Q: What chemical problem does this site pose?

A: The target, a cytokinin riboside 5'-monophosphate phosphoribohydrolase from Erysipelothrix, offers the edge of a β-strand amid mixed hydrophobic and charged side chains. A binder must satisfy the backbone's hydrogen bonds while accommodating both. All structures and outcomes here are computed, not measured.

Q: The target sequence is: MKRIAVFCGSKMPELPIYREEAVRLATYFSNNDIQLIYGGAKVGIMGLIADTMLQNDGYVIGVMPKVLAEKEILHEGLSESILVKDMHERKALMMDMADGFIAFPGGCGTMEEIFEVITWNQIGIHNKPYGFLNIDHYYDGIKTYLDHAAHIGFSTQQQIDHIIFEPRFDDFIYKMESRFSDK

The starting design, a 71-residue minibinder, is: PPEPIDLRYDLPDGITVTFTSVGGGRVRAEVYDAETDATVMTVAPRRELPRLFRFAADSAAATLERKARRR

Folding the sequences together gives this model.
């Protein structure tokens, strides 16, 4: 059984493709015994993924700092809720528990989360698969930035090529699963 | 109607397990680690109390494993 952390936003964009891909991701997870690790909130894309998982009898783990649990609408129906001291502990725990990481389209919080995963992989803390679900070219700007960093020499091209970038969930998850170690 | 639940178990290594009635016939299972100040919890109907005990046992074990890896 694999646990995958999904970083995503608390907003609900109007374009249907984001909701459709969120449902596709959640449906795949529940149908394939993949546990979801996410931020614990009930609203927006986060809530949609979690609700779809739970409707399909999937296992959902929310990890939230105590200070934010009081300020956000905590999802009441989660399989497991983990309240931690601060954002530092939240990211450390999610990194430890997850077998892989997906940046679903989102805002600055999503970027902070996935870039910590990228950075920790680059310094050798973990070898878990990760990447950007690049729905409707949402993350093209990030890809351009990362490629430029490699061109200038602040990163190696090998480091950047290790990051999964796929526009469709089916292609993304195929690549991610091919990289899992089954120990 | 079933009696409210308020159970507490103090385990080694600063871990506390509690089961508390929270209304609507539901019980919250919590595993608290004083060292990290982290709480793992779930809520379920009282009729699922055996599952809540299993959840607490599994969560306590996972908490100990995580603490060992952080050293």
């Amino acid at each position: 059984m694999k646990r995958i952390a999904v970083f995503c936003g608390s907003k609900m964009p109007e374009l249907p493709i984001y909701r459709e891909e969120a449902v596709r991701l959640a449906t795949y997870f529940s149908n394939n015994d993949i546990q979801l690790i996410y931020g614990g909130a009930k609203v927006g894309i986060m809530g949609l993924i979690a609700d779809t998982m739970l409707q399909n009898d999937g296992y959902v783990i929310g990890v939230m700092p105590k200070v934010l649990a009081e300020k956000e609408i905590l999802h009441e129906g989660l399989s497991e809720s983990i309240l931690v001291k601060d954002m530092h502990e939240r990211k450390a725990l999610m990194m430890d528990m997850a077998d892989g990481f997906i940046a679903f389209p989102g805002g600055c919080g999503t970027m902070e989360e996935i870039f910590e995963v990228i950075t920790w992989n680059q310094i050798g803390i973990h070898n878990k698969p990760y990447g950007f679900l690049n729905i409707d070219h949402y993350y093209d700007g990030i890809k351009t930035y990362l490629d430029h960093a490699a061109h200038i020499g602040f990163s190696t091209q090998q480091q950047i090529d290790h990051i999964i970038f796929e526009p469709r969930f089916d292609d993304f998850i195929y690549k991610m699963e091919s990289r899992f170690s089954d120990k | 109607p079933p009696e409210p639940i308020d159970l507490r178990y103090d385990l080694p290594d600063g871990i506390t397990v509690t089961f508390t009635s929270v209304g609507g016939g539901r019980v919250r299972a919590e595993v608290y680690d004083a060292e990290t100040d982290a709480t793992v919890m779930t809520v379920a109907p009282r009729r699922e109390l055996p599952r809540l005990f299993r959840f607490a046992a599994d969560s306590a074990a996972a908490t100990l494993e995580r603490k060992a890896r952080r050293r």

How do they meet?

A: In the model, the binder's fourth strand pairs with the target's Ser81 and Leu83, while its helix reaches the target's Glu80, Glu89, Leu93 and Asp96. Each variant is built on the best design so far, the incumbent, and compared with it.

Q: Should I expect F55L to leave binding intact, or change it?

A: Change it, much for the worse, by prediction. The binder's helix residue Phe55 rests against the target's Glu80. With leucine, no reliable complex emerges, so the broad ring may help seat the binder.

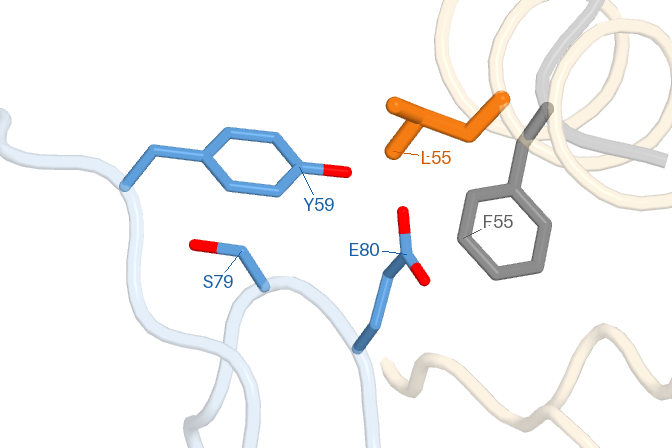
F55L, with the old side chain gray, the new one orange, and target Tyr59, Ser79 and Glu80 blue. In every panel, a dashed line is a polar contact in that particular model; the description keeps to bonds found in a majority of the models.

Q: Would M41V with R69Y likely compromise the binder's hold?

A: Yes, probably severely. The binder's Met41, on the strand, lies against target Ser81 and Leu83, and its Arg69, on the helix, forms a salt bridge with target Asp96. The variant has no dependable placement, and the blame cannot be divided.

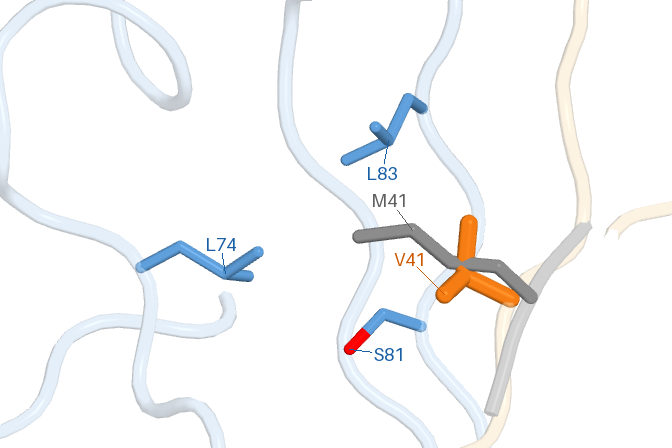
M41V beside target Leu74, Ser81 and Leu83.

Q: Would the binder bind better or worse after A38L?

A: Neither, predicted binding is similar. The binder's strand residue Ala38 touches target Val84, and leucine also reaches Ile82 and Leu93. Why this brings no gain is unclear. Alanine stays.

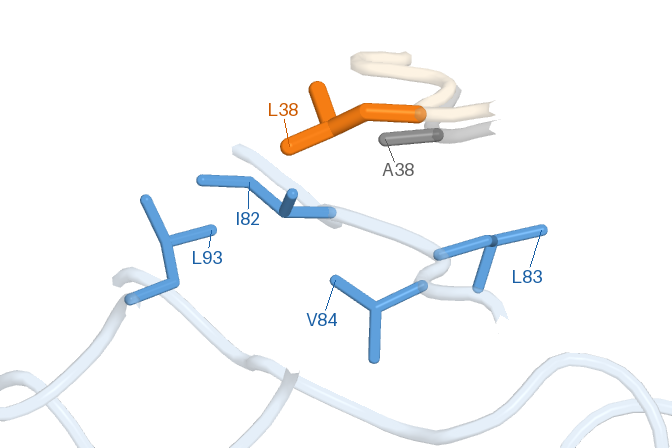
A38L beside target Ile82, Leu83, Val84 and Leu93.

Q: Is R69E beneficial, detrimental or neutral?

A: Detrimental, in the prediction. The salt bridge to target Asp96 disappears, and glutamate, presumably repelled by the like charge, finds no lasting partner. The binder's Arg66 also leaves target Leu93, and its Arg70 loses a salt bridge to target Glu89.

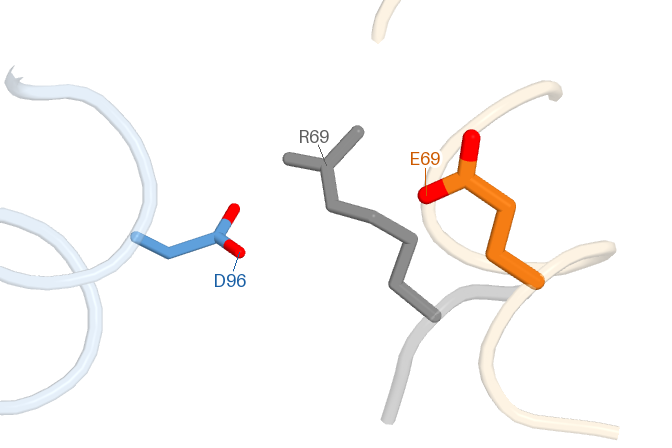
R69E beside target Asp96.

Q: Do you expect M41N to change binding?

A: Yes, I expect it to be far weaker. Asparagine keeps the backbone hydrogen bond to target Ser81 but loses methionine's packing against Ser81 and Leu83. A short polar side chain seems poorly suited to covering this patch.

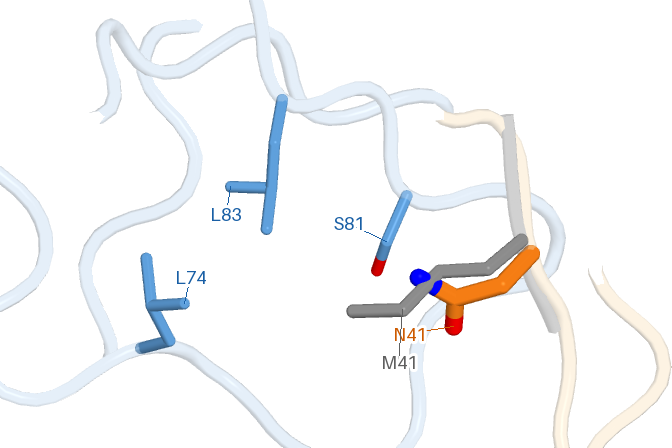
M41N beside target Leu74, Ser81 and Leu83.

Q: Would R66K likely loosen the hold?

A: Yes, it likely would. The binder's Arg66 lies against target Leu93, whereas lysine forms a salt bridge with target Asp96. The bridges from binder Arg69 and Arg70 both vanish, so keeping the charge apparently does not preserve the helix's arrangement.

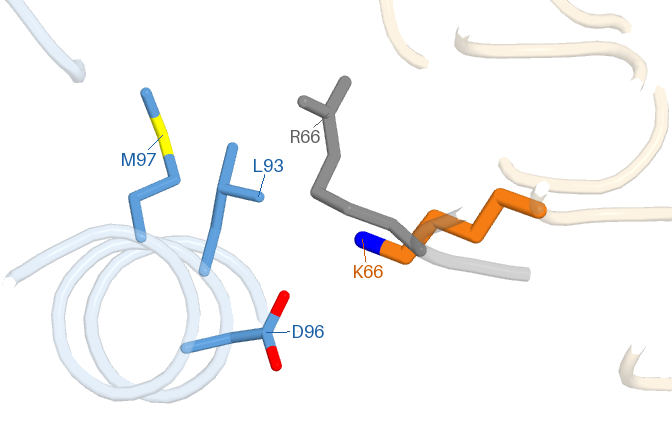
R66K beside target Leu93, Asp96 and Met97.

Q: Is binding better or worse after V40Y with F55I?

A: Far worse, as modelled. The binder's strand residue Val40 contacts target Glu80 and Ile82; tyrosine keeps Ile82 but trades Glu80 for Leu93. Binder Ile55 still meets Glu80, and binder Arg66 gains a salt bridge to target Asp96. These contacts do not explain the drop, and either substitution could be responsible.

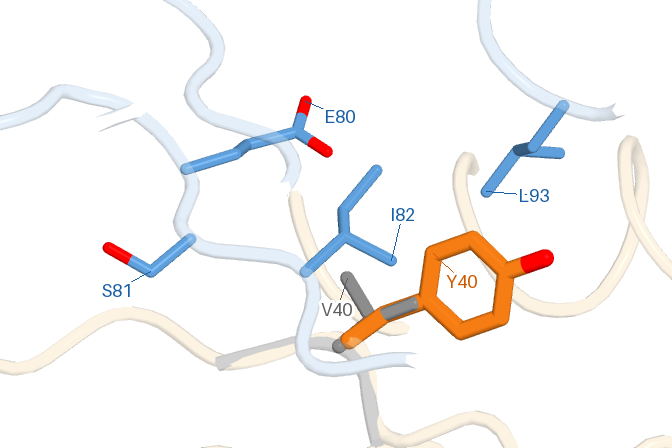
V40Y beside target Glu80, Ser81, Ile82 and Leu93.

Q: Which label fits T39I with M41F?

A: Beneficial, by prediction. Both binder positions keep their backbone hydrogen bonds, to target Leu83 and Ser81 respectively. Ile39 adds packing against target Lys66, whose long hydrocarbon stem can suit a nonpolar neighbour. Phe41 retains methionine's contacts and reaches target Leu74, although binder Ala38 slips from target Val84. Extra nonpolar coverage plausibly explains the gain, but neither substitution can claim it alone. This variant becomes the incumbent.

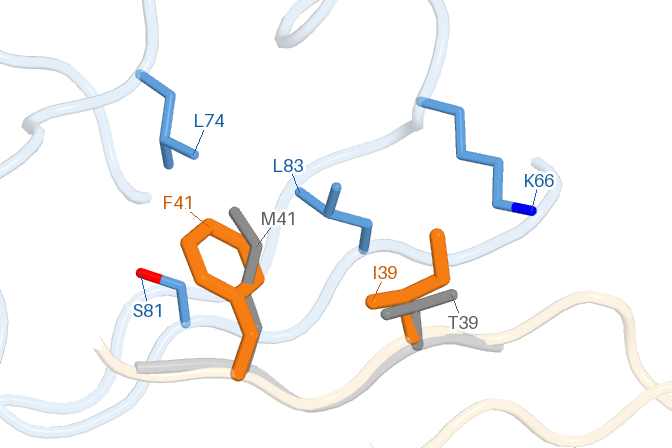
T39I and M41F beside target Lys66, Leu74, Ser81 and Leu83.

Q: Should A38E with I39L leave binding intact?

A: No, predicted binding worsens. The binder's Ala38 only grazes target Leu83 and Val84, while glutamate puts a charge against the nonpolar Ile82. Binder Leu39 keeps the backbone bond but leans on target Leu83 instead of Lys66. Either change could be costly.

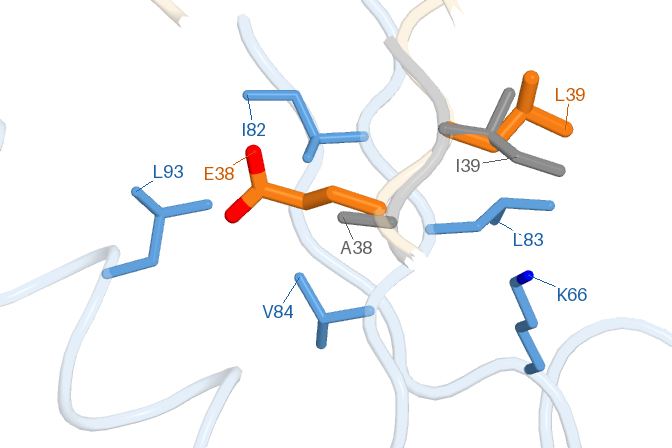
A38E and I39L beside target Lys66, Ile82, Leu83, Val84 and Leu93.

Q: Would F41H compromise the hold?

A: Yes, probably greatly. Histidine preserves the backbone bond and the packing on target Ser81 and Leu83, but misses Leu74. Together with the asparagine result, this suggests that polarity is unwelcome here, even in a ring.

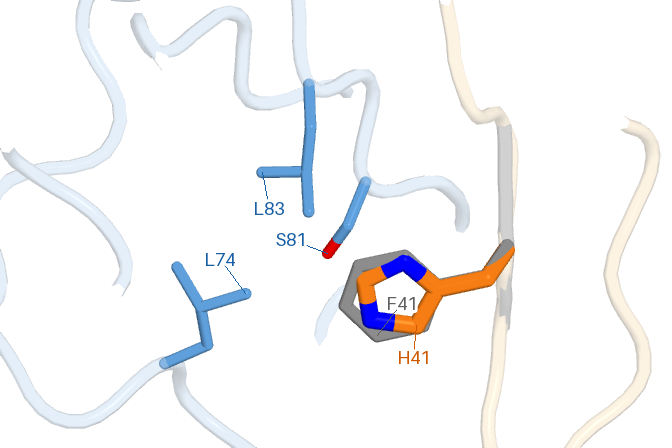
F41H beside target Leu74, Ser81 and Leu83.

Q: Would the binder do better or worse with I39A?

A: Worse, the prediction says. The backbone bond to target Leu83 survives, but the packing on target Lys66 goes. Binder Ala38 regains target Val84, apparently without making up the loss. Isoleucine's side chain therefore seems to contribute in its own right.

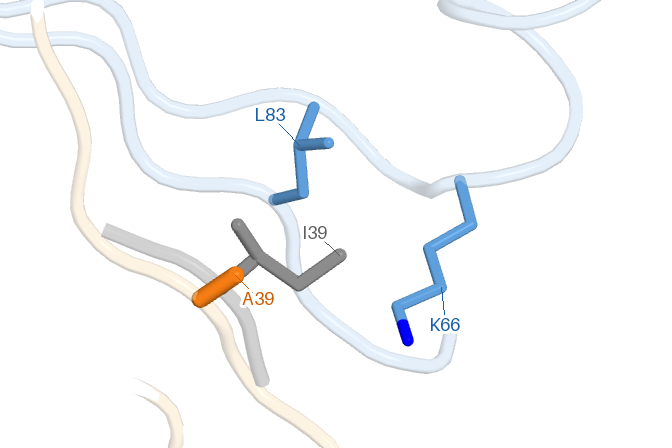
I39A beside target Lys66 and Leu83.

Q: How would you label F55D?

A: Strongly detrimental, as computed. No trustworthy binding arrangement is found. Aspartate removes the ring that lies against target Glu80 and would bring a negative charge near that acid, both plausible penalties.

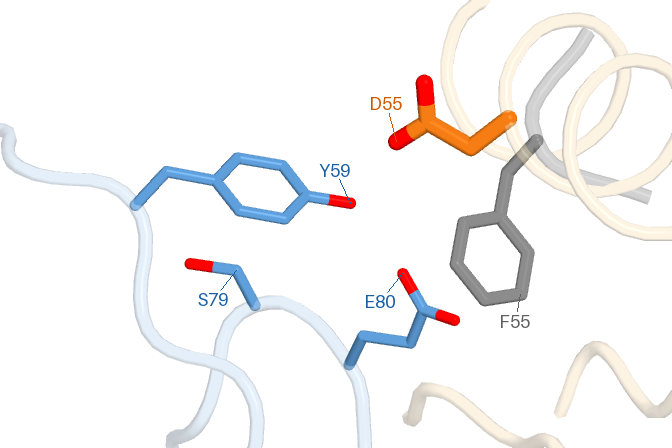
F55D beside target Tyr59, Ser79 and Glu80.

Q: Should I expect I39E with V40S to change binding?

A: Yes, expect a change for the worse. Binder Glu39 keeps the backbone bond but shifts from target Lys66 to Leu83, forming no salt bridge despite lysine's opposite charge. Binder Ser40 merely brushes target Glu80, Ser81 and Ile82. Binder Phe41 loses target Leu74, while Ala38 recovers Val84. Thinner nonpolar packing may be the cause, with each substitution's share unknown.

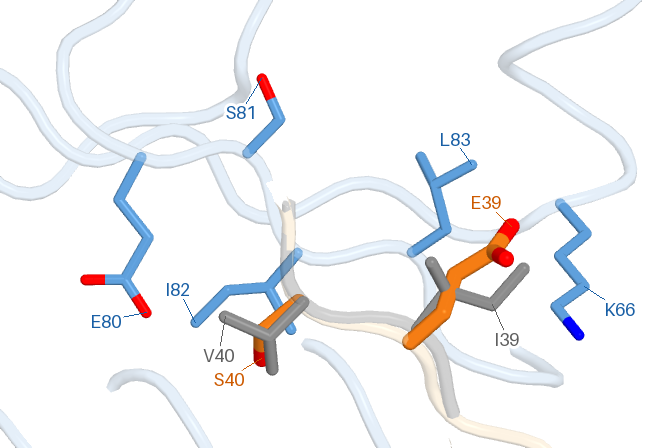
I39E and V40S beside target Lys66, Glu80, Ser81, Ile82 and Leu83.

Q: Would A38V likely weaken the hold?

A: Unlikely; the hold would probably tighten. Valine turns alanine's glancing touch into packing against target Val84. Its compact, branched shape suits a strand and may fit better than leucine, though leucine was assessed in an earlier incumbent. This variant takes over.

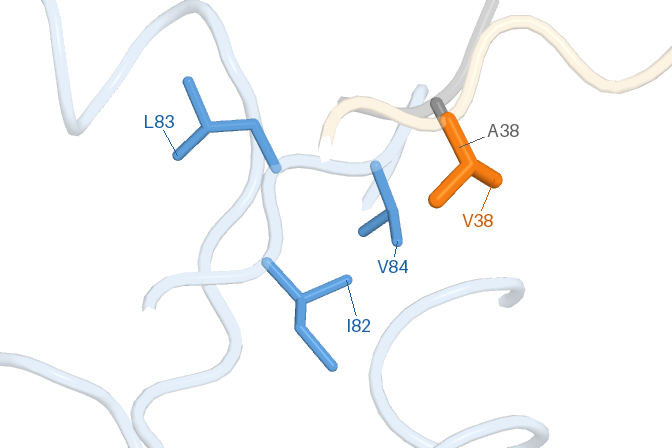
A38V beside target Ile82, Leu83 and Val84.

Q: Is binding better or worse after F55Y with R69K?

A: Worse, according to the model. Binder Tyr55 still rests on target Glu80, but Lys69 fails to sustain the bridge to target Asp96, and binder Arg66 leaves target Leu93. The contacts point toward the lysine, though tyrosine's added hydroxyl cannot be cleared.

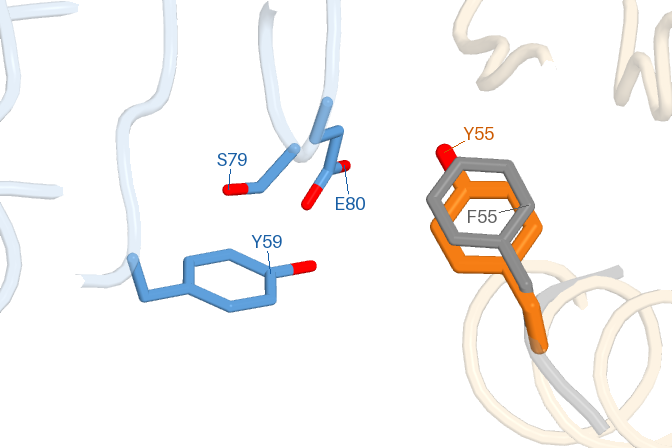
F55Y beside target Tyr59, Ser79 and Glu80.

Q: Which design is best overall?

A: The one carrying A38V, T39I and M41F, which is predicted to bind better than the start, with a confidently modelled interface. Its sequence is: PPEPIDLRYDLPDGITVTFTSVGGGRVRAEVYDAETDVIVFTVAPRRELPRLFRFAADSAAATLERKARRR

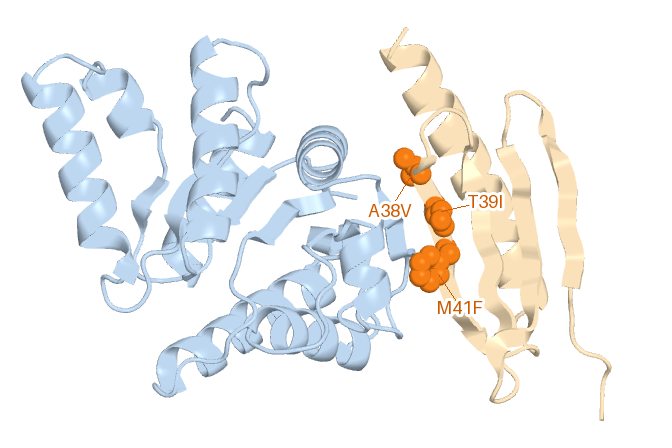
The final complex, with the target pale blue, the binder pale orange, and side chains differing from the start as orange spheres.

Q: What does this target want from a binder?

A: The predictions favor a paired strand with nonpolar side chains. Binder positions 39 and 41 hydrogen-bond to the backbone of target Leu83 and Ser81, flanked by binder Asp37, which bridges to target Lys66, and Thr42, which bonds to the backbone of target Leu78 and Ser79. Neither flanking residue was varied.

Along that strand, they favor valine at 38 against target Val84, isoleucine at 39 against Lys66, and a large hydrophobic residue at 41 over Ser81 and Leu83. Phe41's reach to target Leu74 is absent from the final model, so that contact is uncertain. Val40 covers target Glu80 and Ile82, though its replacements came only in pairs.

On the binder's helix, they favor keeping Phe55 against target Glu80, Arg66 against Leu93, and Arg69 bridging to Asp96. They argue against polar residues at 41, trimming 39 to alanine, leucine or aspartate at 55, an acid at 69, and assuming that lysine can stand in for arginine.